# Nanobody swaps against a bacterial protein required for attachment to host cells

Target sequence: MPRRRVWIVVTDGARVRHFRAWYDPDGGHVIRPVREEVYDPARRKGEELLADRPGRTQNRSHDMGRHAMEPDTDPKRVEKERFARHVAEDLREAFVAGEFNELALVAAPKTLGDLRAALDDRLRGLVKVEVAKDLTTLSDTELEAELRPLIWPQLAE

Starting nanobody: QVQLVESGGGLVQAGGSLRLSCAASGSISGDNIMGWYRQAPGKQRELVAAISDDGTANYADSVKGRFTISRDNAKNTVYLQMNSLKPGDTAVYYCNLRIYGSEGPDPYWGQGTQVTVSS

Modelled complex:
Amino acid sequence: MPRRRVWIVVTDGARVRHFRAWYDPDGGHVIRPVREEVYDPARRKGEELLADRPGRTQNRSHDMGRHAMEPDTDPKRVEKERFARHVAEDLREAFVAGEFNELALVAAPKTLGDLRAALDDRLRGLVKVEVAKDLTTLSDTELEAELRPLIWPQLAE
Amino acid sequence: QVQLVESGGGLVQAGGSLRLSCAASGSISGDNIMGWYRQAPGKQRELVAAISDDGTANYADSVKGRFTISRDNAKNTVYLQMNSLKPGDTAVYYCNLRIYGSEGPDPYWGQGTQVTVSS
Repeated sequence: MPRRRVWIVVTDGARVRHFRAWYDPDGGHVIRPVREEVYDPARRKGEELLADRPGRTQNRSHDMGRHAMEPDTDPKRVEKERFARHVAEDLREAFVAGEFNELALVAAPKTLGDLRAALDDRLRGLVKVEVAKDLTTLSDTELEAELRPLIWPQLAE
Repeated sequence: QVQLVESGGGLVQAGGSLRLSCAASGSISGDNIMGWYRQAPGKQRELVAAISDDGTANYADSVKGRFTISRDNAKNTVYLQMNSLKPGDTAVYYCNLRIYGSEGPDPYWGQGTQVTVSS
């Protein structure tokens, strides 16, 4: 029987918390935090400015500020989409390292959509659990208790 | 206490092959992953390949088709067959073991073996 190595993503599109879940013969059904991250748009904004290529207005001209006033998309939505792509890349790295063979996504429906759109087909195929709730603000203890029946529903009885 | 000992590194010409080995000198039980990472001077350590105890292997894009990871669970040994080597493969290669016990994944690292690919 293949061993389940579950990677759990809990996010609201600006903060992400990562957990692992597995079975240990001595310790039973284990859930452990991996890491947390808060999206820092100031850091991403600096990278965008540095990525401005010489074939564009790389030098500081007055026209640049005037042209940049054109609105195009909701900045909050753009930041959430960028964060979802960042999370997906982290998941790809963990997958190549063999750290999981199953994904669980926990986020409000719009954020779930952002995550699924950012995942490639292979990672998307590993998603076995989706929970349409924003649980990002729970304590570690509370979150583990919420996640356990989602990962092992047969044990909820 | 698990100790990892790598071997098989060396100097090889571009297009050549090397086979790395890493033996664990301790008891390994339960769910685990063995793998290879590499670090070139001035660069961050990067994953090369990983293989779980059930034989499932994964590879970094930069080595797919050229490198093959395998393991012998009876000997607690992981191998990396490196073919079609390029100068960009020059690095110290580190063996890694992660054991999924009740406390979480316990990582172990080897001391590394140098691979140098000349023009």

The target was a bacterial protein required for attachment to host cells, or possibly one domain of it, and the binder was a 119-residue nanobody (VHH). Residues are numbered sequentially along each chain, not by an antibody scheme. All structures and binding effects here were predicted by a model, and experiments might show something different.

## The site

The target's surface was rich in arginine, with R3 in a loop and R5, R20 and R32 on strands, which also carried the aromatic W22. Helical residues R92, V96 and A97, followed by G98 and E99 in a loop, formed another part of the site.

In the starting binder, D31 of CDR1 formed a salt bridge with target R5, and D53 of CDR2 paired with both target R3 and R5. Binder I33 lay against target R5 and G98. Binder L47, A50 and N58 together covered target V96 and A97, while framework D61 paired with target R92. CDR3 ran across the target's strands.

## Y100->G / G101->F

The CDR3 variant Y100->G / G101->F scored below the starting design, which remained the reference, meaning the best design so far and the parent of the next variant. Binder Y100 had rested against target R5 and W22, and binder G101 had made a backbone hydrogen bond to that tryptophan. With the aromatic ring moved one position along, the binder could not be placed reliably. Either swap could have been responsible.

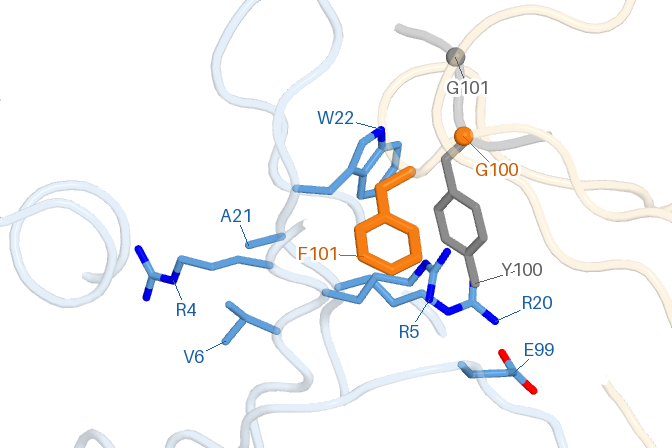
Y100->G / G101->F is overlaid on the reference pose near target R5, R20 and W22, with old side chains gray, new ones orange and target residues blue. Each close-up shows one of several predicted models, with close polar atoms joined by dashes; a bond that most other predictions lack is treated as absent in the text.

## N58->G / S102->R

N58->G / S102->R brought a large predicted gain and became the reference. In CDR2, glycine gave up most of the asparagine's contact with target V96. In CDR3, arginine kept the serine's backbone hydrogen bond to target R32 and added packing against target G27.

The new arginine sat near the like charge of target R32, but binder E103 gained a salt bridge to R32 that may have offset the repulsion. Neither swap was tested alone, so the credit belonged to the pair.

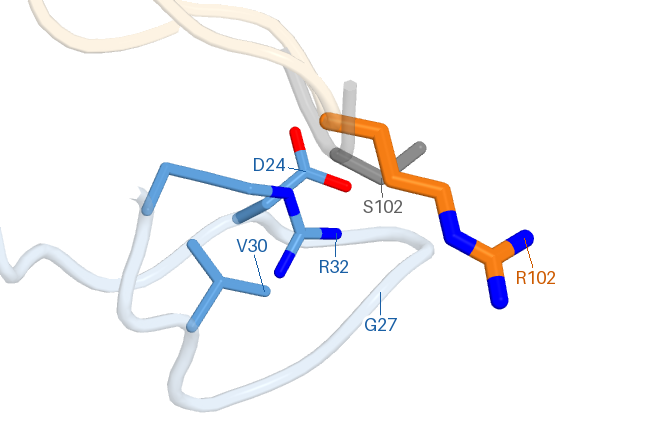
S102->R is shown with target D24, G27, V30 and R32.

## D31->T / G101->K

A predicted loss followed D31->T / G101->K. Binder T31 still lay against target R5 but lacked the charge for a salt bridge. Binder K101 only grazed target W22 and D24, without the backbone hydrogen bond that glycine had made to W22. Binder E103 also lost its bridge to target R32. A new hydrogen bond from binder R102 to the backbone of target G27 apparently did not compensate.

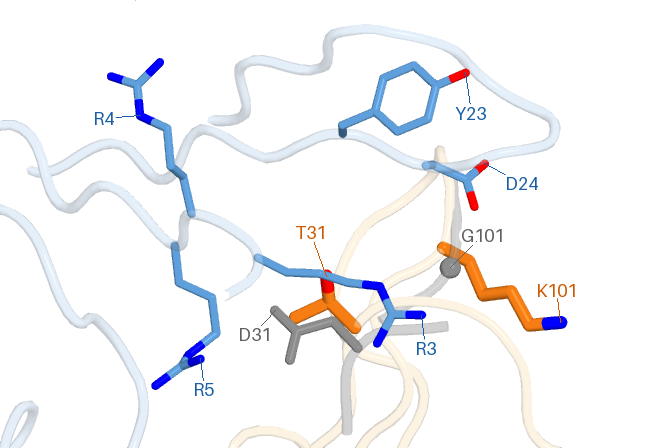
D31->T / G101->K appears with target R3, R5, Y23 and D24.

## I33->N

The single swap I33->N scored far below the reference. Asparagine kept this CDR1 position in contact with target G98 and added a hydrogen bond to the backbone of target A97. However, binder R98 lost its own bond to that backbone, and binder E103 lost its bridge to target R32. Binder D31 gained a bridge to target R3 but stopped packing against R5. A polar amide is costly to remove from water, and its new bond may merely have replaced an existing one.

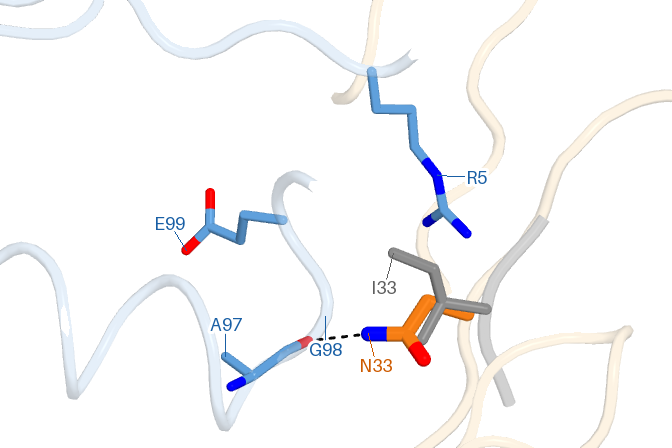
I33->N is drawn beside target R5, A97, G98 and E99.

## D31->A / Y100->H

With D31->A / Y100->H, the predicted loss was large. In the reference, binder D31 had paired with target R5, while binder Y100 had contacted target R5 and W22 and hydrogen-bonded to the backbone of E99. The variant had no dependable pose. Alanine removed a charge and histidine shortened the ring's reach, so both swaps plausibly contributed.

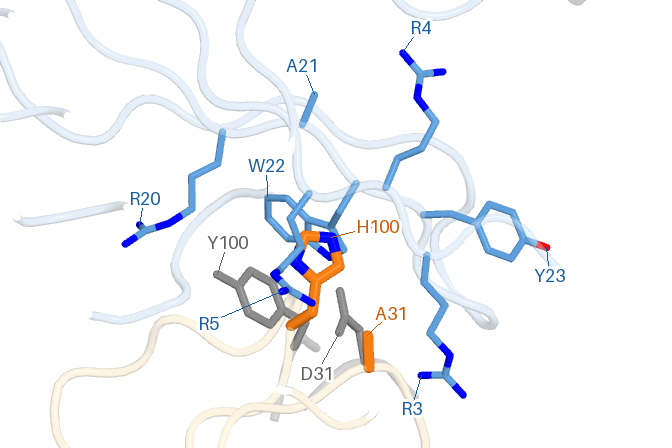
D31->A / Y100->H is laid onto the reference pose near target R3, R5, R20 and W22.

## P105->V

P105->V scored above the reference and was carried forward. Proline at this CDR3 position had contacted target R20, whereas valine reached both R20 and W22. Its branched hydrocarbon probably suited the tryptophan ring, and removing proline may have freed the loop to adjust. Nearby contacts did shift: binder E103 took over from binder R102 in making a backbone hydrogen bond to target R32, and gave up its salt bridge there.

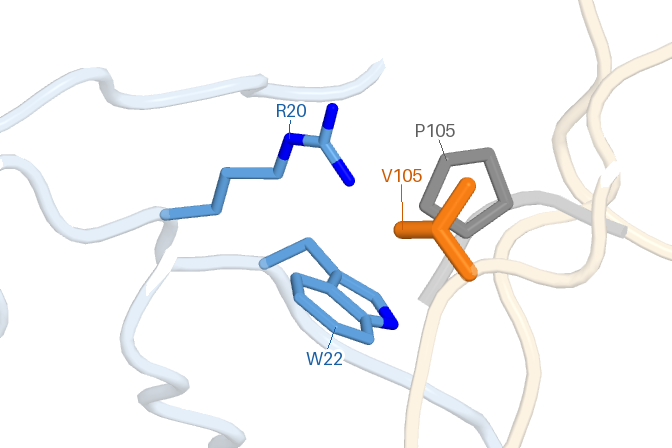
P105->V is shown next to target R20 and W22.

## R102->L / G104->R

The variant R102->L / G104->R scored far below the new reference. Binder R102 had lain against target D26; leucine instead met target D24 and G27 and made a backbone hydrogen bond to R32. Binder G104 had brushed target W22, and its replacement found no stable partner.

Binder Y100 gained contact with target R20, but binder V105 lost it, and binder G101 lost its bond to target W22. Glycine permits backbone shapes that other residues resist, so replacing it may have disturbed the loop.

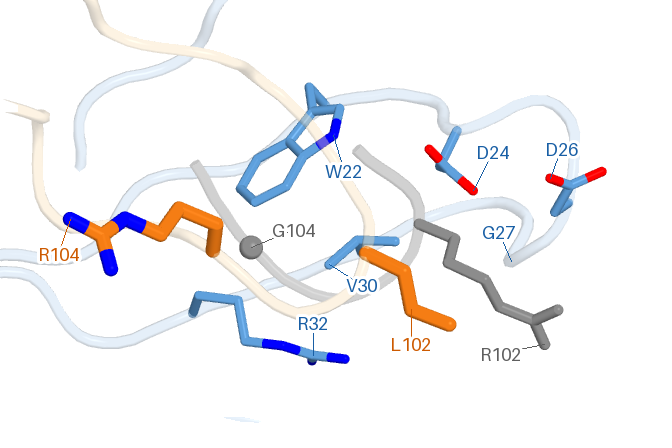
R102->L / G104->R appears among target W22, D24, D26, G27 and R32.

## Y59->F / R102->I

Y59->F / R102->I gave a predicted loss. Binder position 59, in CDR2, made only glancing contact with target V96, with or without its hydroxyl. Binder I102 kept the contact with target D26 and added both packing against G27 and a backbone hydrogen bond to R32. In exchange, binder E103 lost its bond to target R32 and binder V105 left target W22, which may have outweighed the additions.

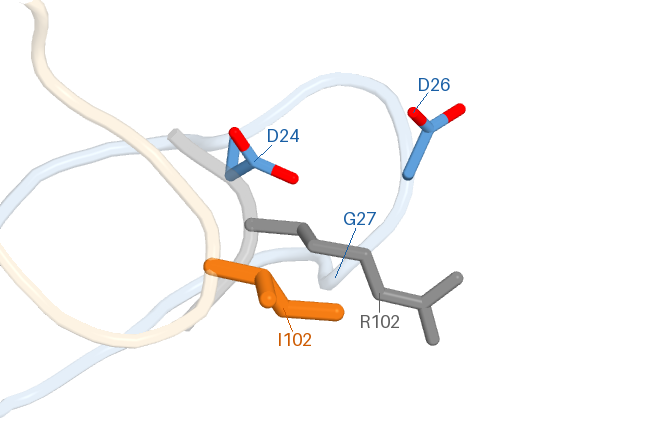
R102->I is drawn with target D24, D26 and G27.

## D31->Q / G104->L

Combining D31->Q / G104->L produced a large predicted loss. Binder Q31 stayed against target R3 and R5, but exchanged salt bridges to both for hydrogen bonds to R5 and the R4 backbone. Binder L104 met target R20 while binder V105 lost that contact, and binder D61 lost its bridge to target R92. A neutral amide may have been a poor substitute for an acid among arginines, although the missing glycine could also have mattered.

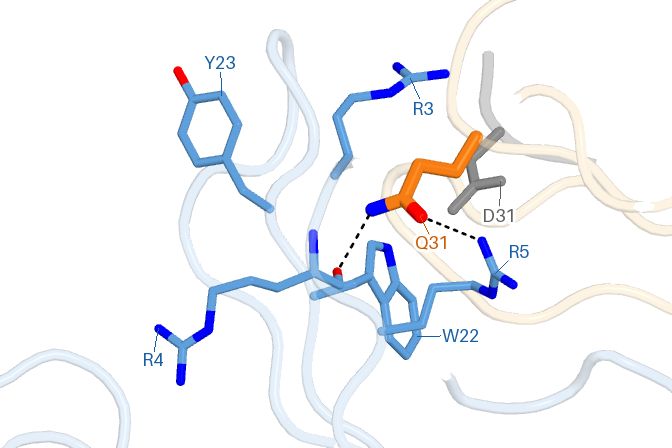
D31->Q is shown near target R3, R4 and R5.

## I33->A

On its own, I33->A scored far below the reference. The binder's isoleucine had fitted against target R5 and G98, and with only a methyl group there, no reliable binding arrangement emerged. Taken with the asparagine result, this suggested that the position needed hydrophobic bulk.

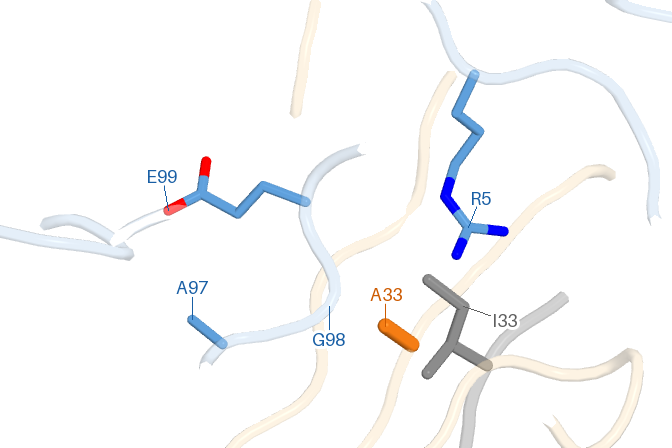
I33->A appears beside target R5, A97, G98 and E99.

## V105->I

The outcome of V105->I was a predicted loss. Isoleucine touched target R20 and W22 just as valine had, so the contacts did not explain the difference. The extra carbon may simply have fitted less comfortably.

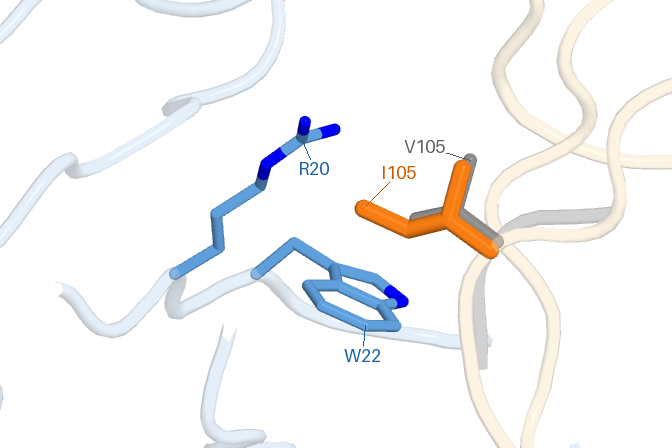
V105->I is drawn next to target R20 and W22.

## S52->E / Y100->R

S52->E / Y100->R scored far below the reference. Binder S52, in CDR2, had only skimmed target R5, whereas binder Y100 had engaged target R5, W22 and E99. The variant's placement was uncertain, leaving its contacts unknown. Putting a positive charge in place of a ring beside target R5 was a plausible cause, but the glutamate's effect could not be separated.

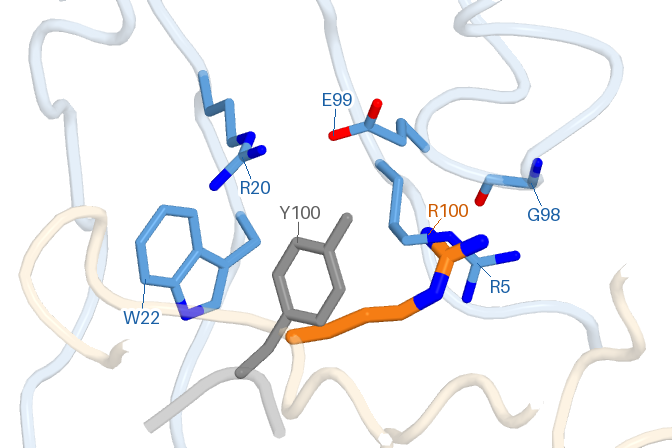
Y100->R is overlaid on the reference pose near target R5, R20, W22 and E99.

## I33->L / Y59->L

A large predicted loss came with I33->L / Y59->L. Binder L33 retained contact with target R5 and G98, and binder L59, like the tyrosine, hardly reached target V96. Binder R102 even gained a backbone hydrogen bond to target R32, so the contacts offered no explanation. Different branching at binder position 33, or poorer internal support from position 59, might have mattered.

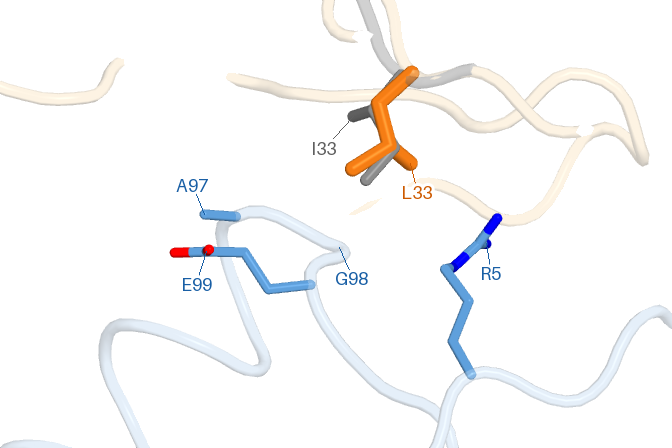
I33->L is shown with target R5, A97, G98 and E99.

## R98->Y / Y100->Q

The CDR3 pair R98->Y / Y100->Q scored far below the reference. Despite lying near the like charge of target R20, binder R98 had formed a salt bridge with target E99 and a hydrogen bond to the backbone of target A97. The swaps removed both that positive charge and the ring that had lain against target R5 and W22. No trustworthy pose remained to distinguish their effects.

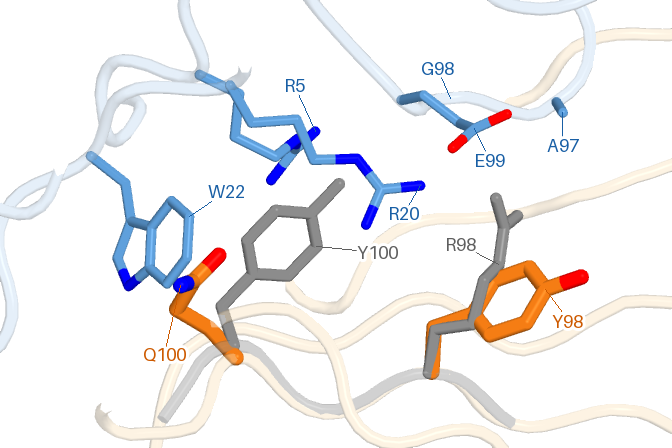
R98->Y / Y100->Q is laid onto the reference pose among target R5, R20, W22, A97 and E99.

## G30->L / D31->G

In CDR1, G30->L / D31->G led to a large predicted loss. Binder position 30 went from grazing target R3 to resting against target P25, while binder G31 lost the aspartate's bridges to target R3 and R5. Distant contacts changed too: binder D54 and T56 reached target N101 and F95, respectively, and CDR3 lost backbone bonds to target W22 and R32. Such widespread changes suggested that the binder had shifted on the surface.

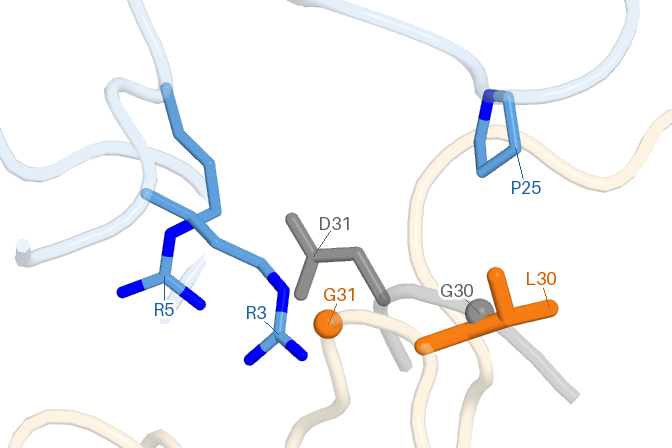
G30->L / D31->G appears with target R3, R5 and P25.

## Y100->D

Y100->D scored far below the reference. Aspartate had neither the ring that had met target R5 and W22 nor the hydroxyl to offer the backbone of target E99, and the binder could not be positioned with confidence. This swap isolated the importance of the binder's tyrosine: even beside target arginines, a negative charge did not replace it.

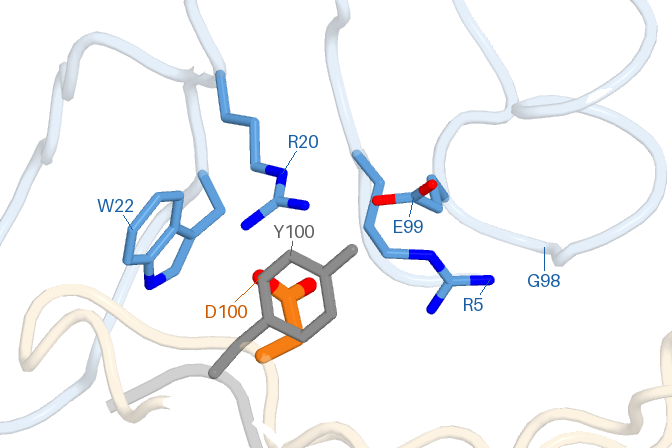
Y100->D is overlaid on the reference pose near target R5, R20, W22 and E99.

## M34->F / D53->E

M34->F / D53->E yielded a predicted gain and became the reference. Binder position 34, in CDR1, had no consistent target contact before or after, and binder E53 kept the aspartate's salt bridge to target R3. The contacts therefore left the gain unexplained. The longer acid may have reached its partner more easily, or phenylalanine may have improved packing within the nanobody.

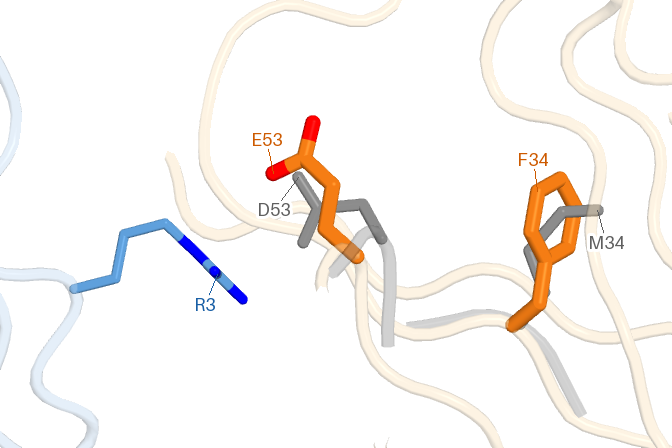
M34->F / D53->E is shown with target R3.

## The resulting design

The best design carried M34->F / D53->E / N58->G / S102->R / P105->V. It scored far above the start, and its interface was predicted with confidence.

Final nanobody: QVQLVESGGGLVQAGGSLRLSCAASGSISGDNIFGWYRQAPGKQRELVAAISEDGTAGYADSVKGRFTISRDNAKNTVYLQMNSLKPGDTAVYYCNLRIYGREGVDPYWGQGTQVTVSS

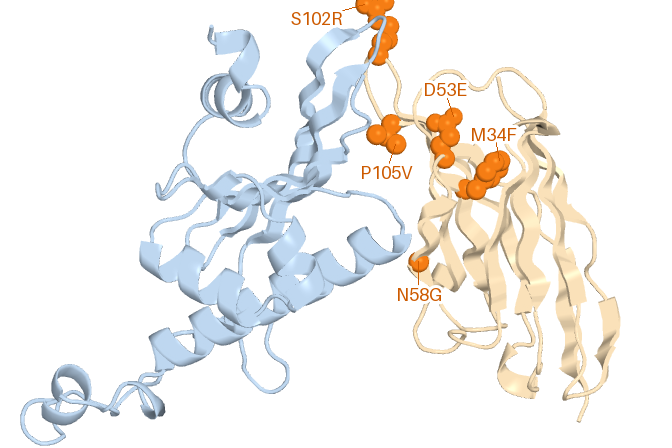
The whole final complex is shown with the target pale blue, the binder pale orange and the side chains that differ from the start as orange spheres.

## What this target wanted from a binder

The predictions favored tyrosine at binder position 100, against target R5 and W22, and isoleucine at binder position 33, against target R5 and G98. At binder position 105, valine suited target R20 and W22 better than proline or isoleucine. Single swaps supported all three preferences.

Around these packing residues, the favored design matched charges: binder D31 and E53 faced target R5 and R3, binder D61 faced target R92, and binder R98 faced target E99. Every variant lacking D31 scored lower, though each carried a second swap. Binder R102 and the glycines at 101 and 104 were likewise supported only by paired swaps. Binder L47 and A50 provided nonpolar contact with the target's helix but, like D61, were never varied.

The predictions argued against replacing binder Y100, making binder I33 smaller or polar, and, less directly, neutralizing binder D31 or putting bulky residues in place of those CDR3 glycines. A new contact at the swapped position was often a poor trade when other binder residues lost their own.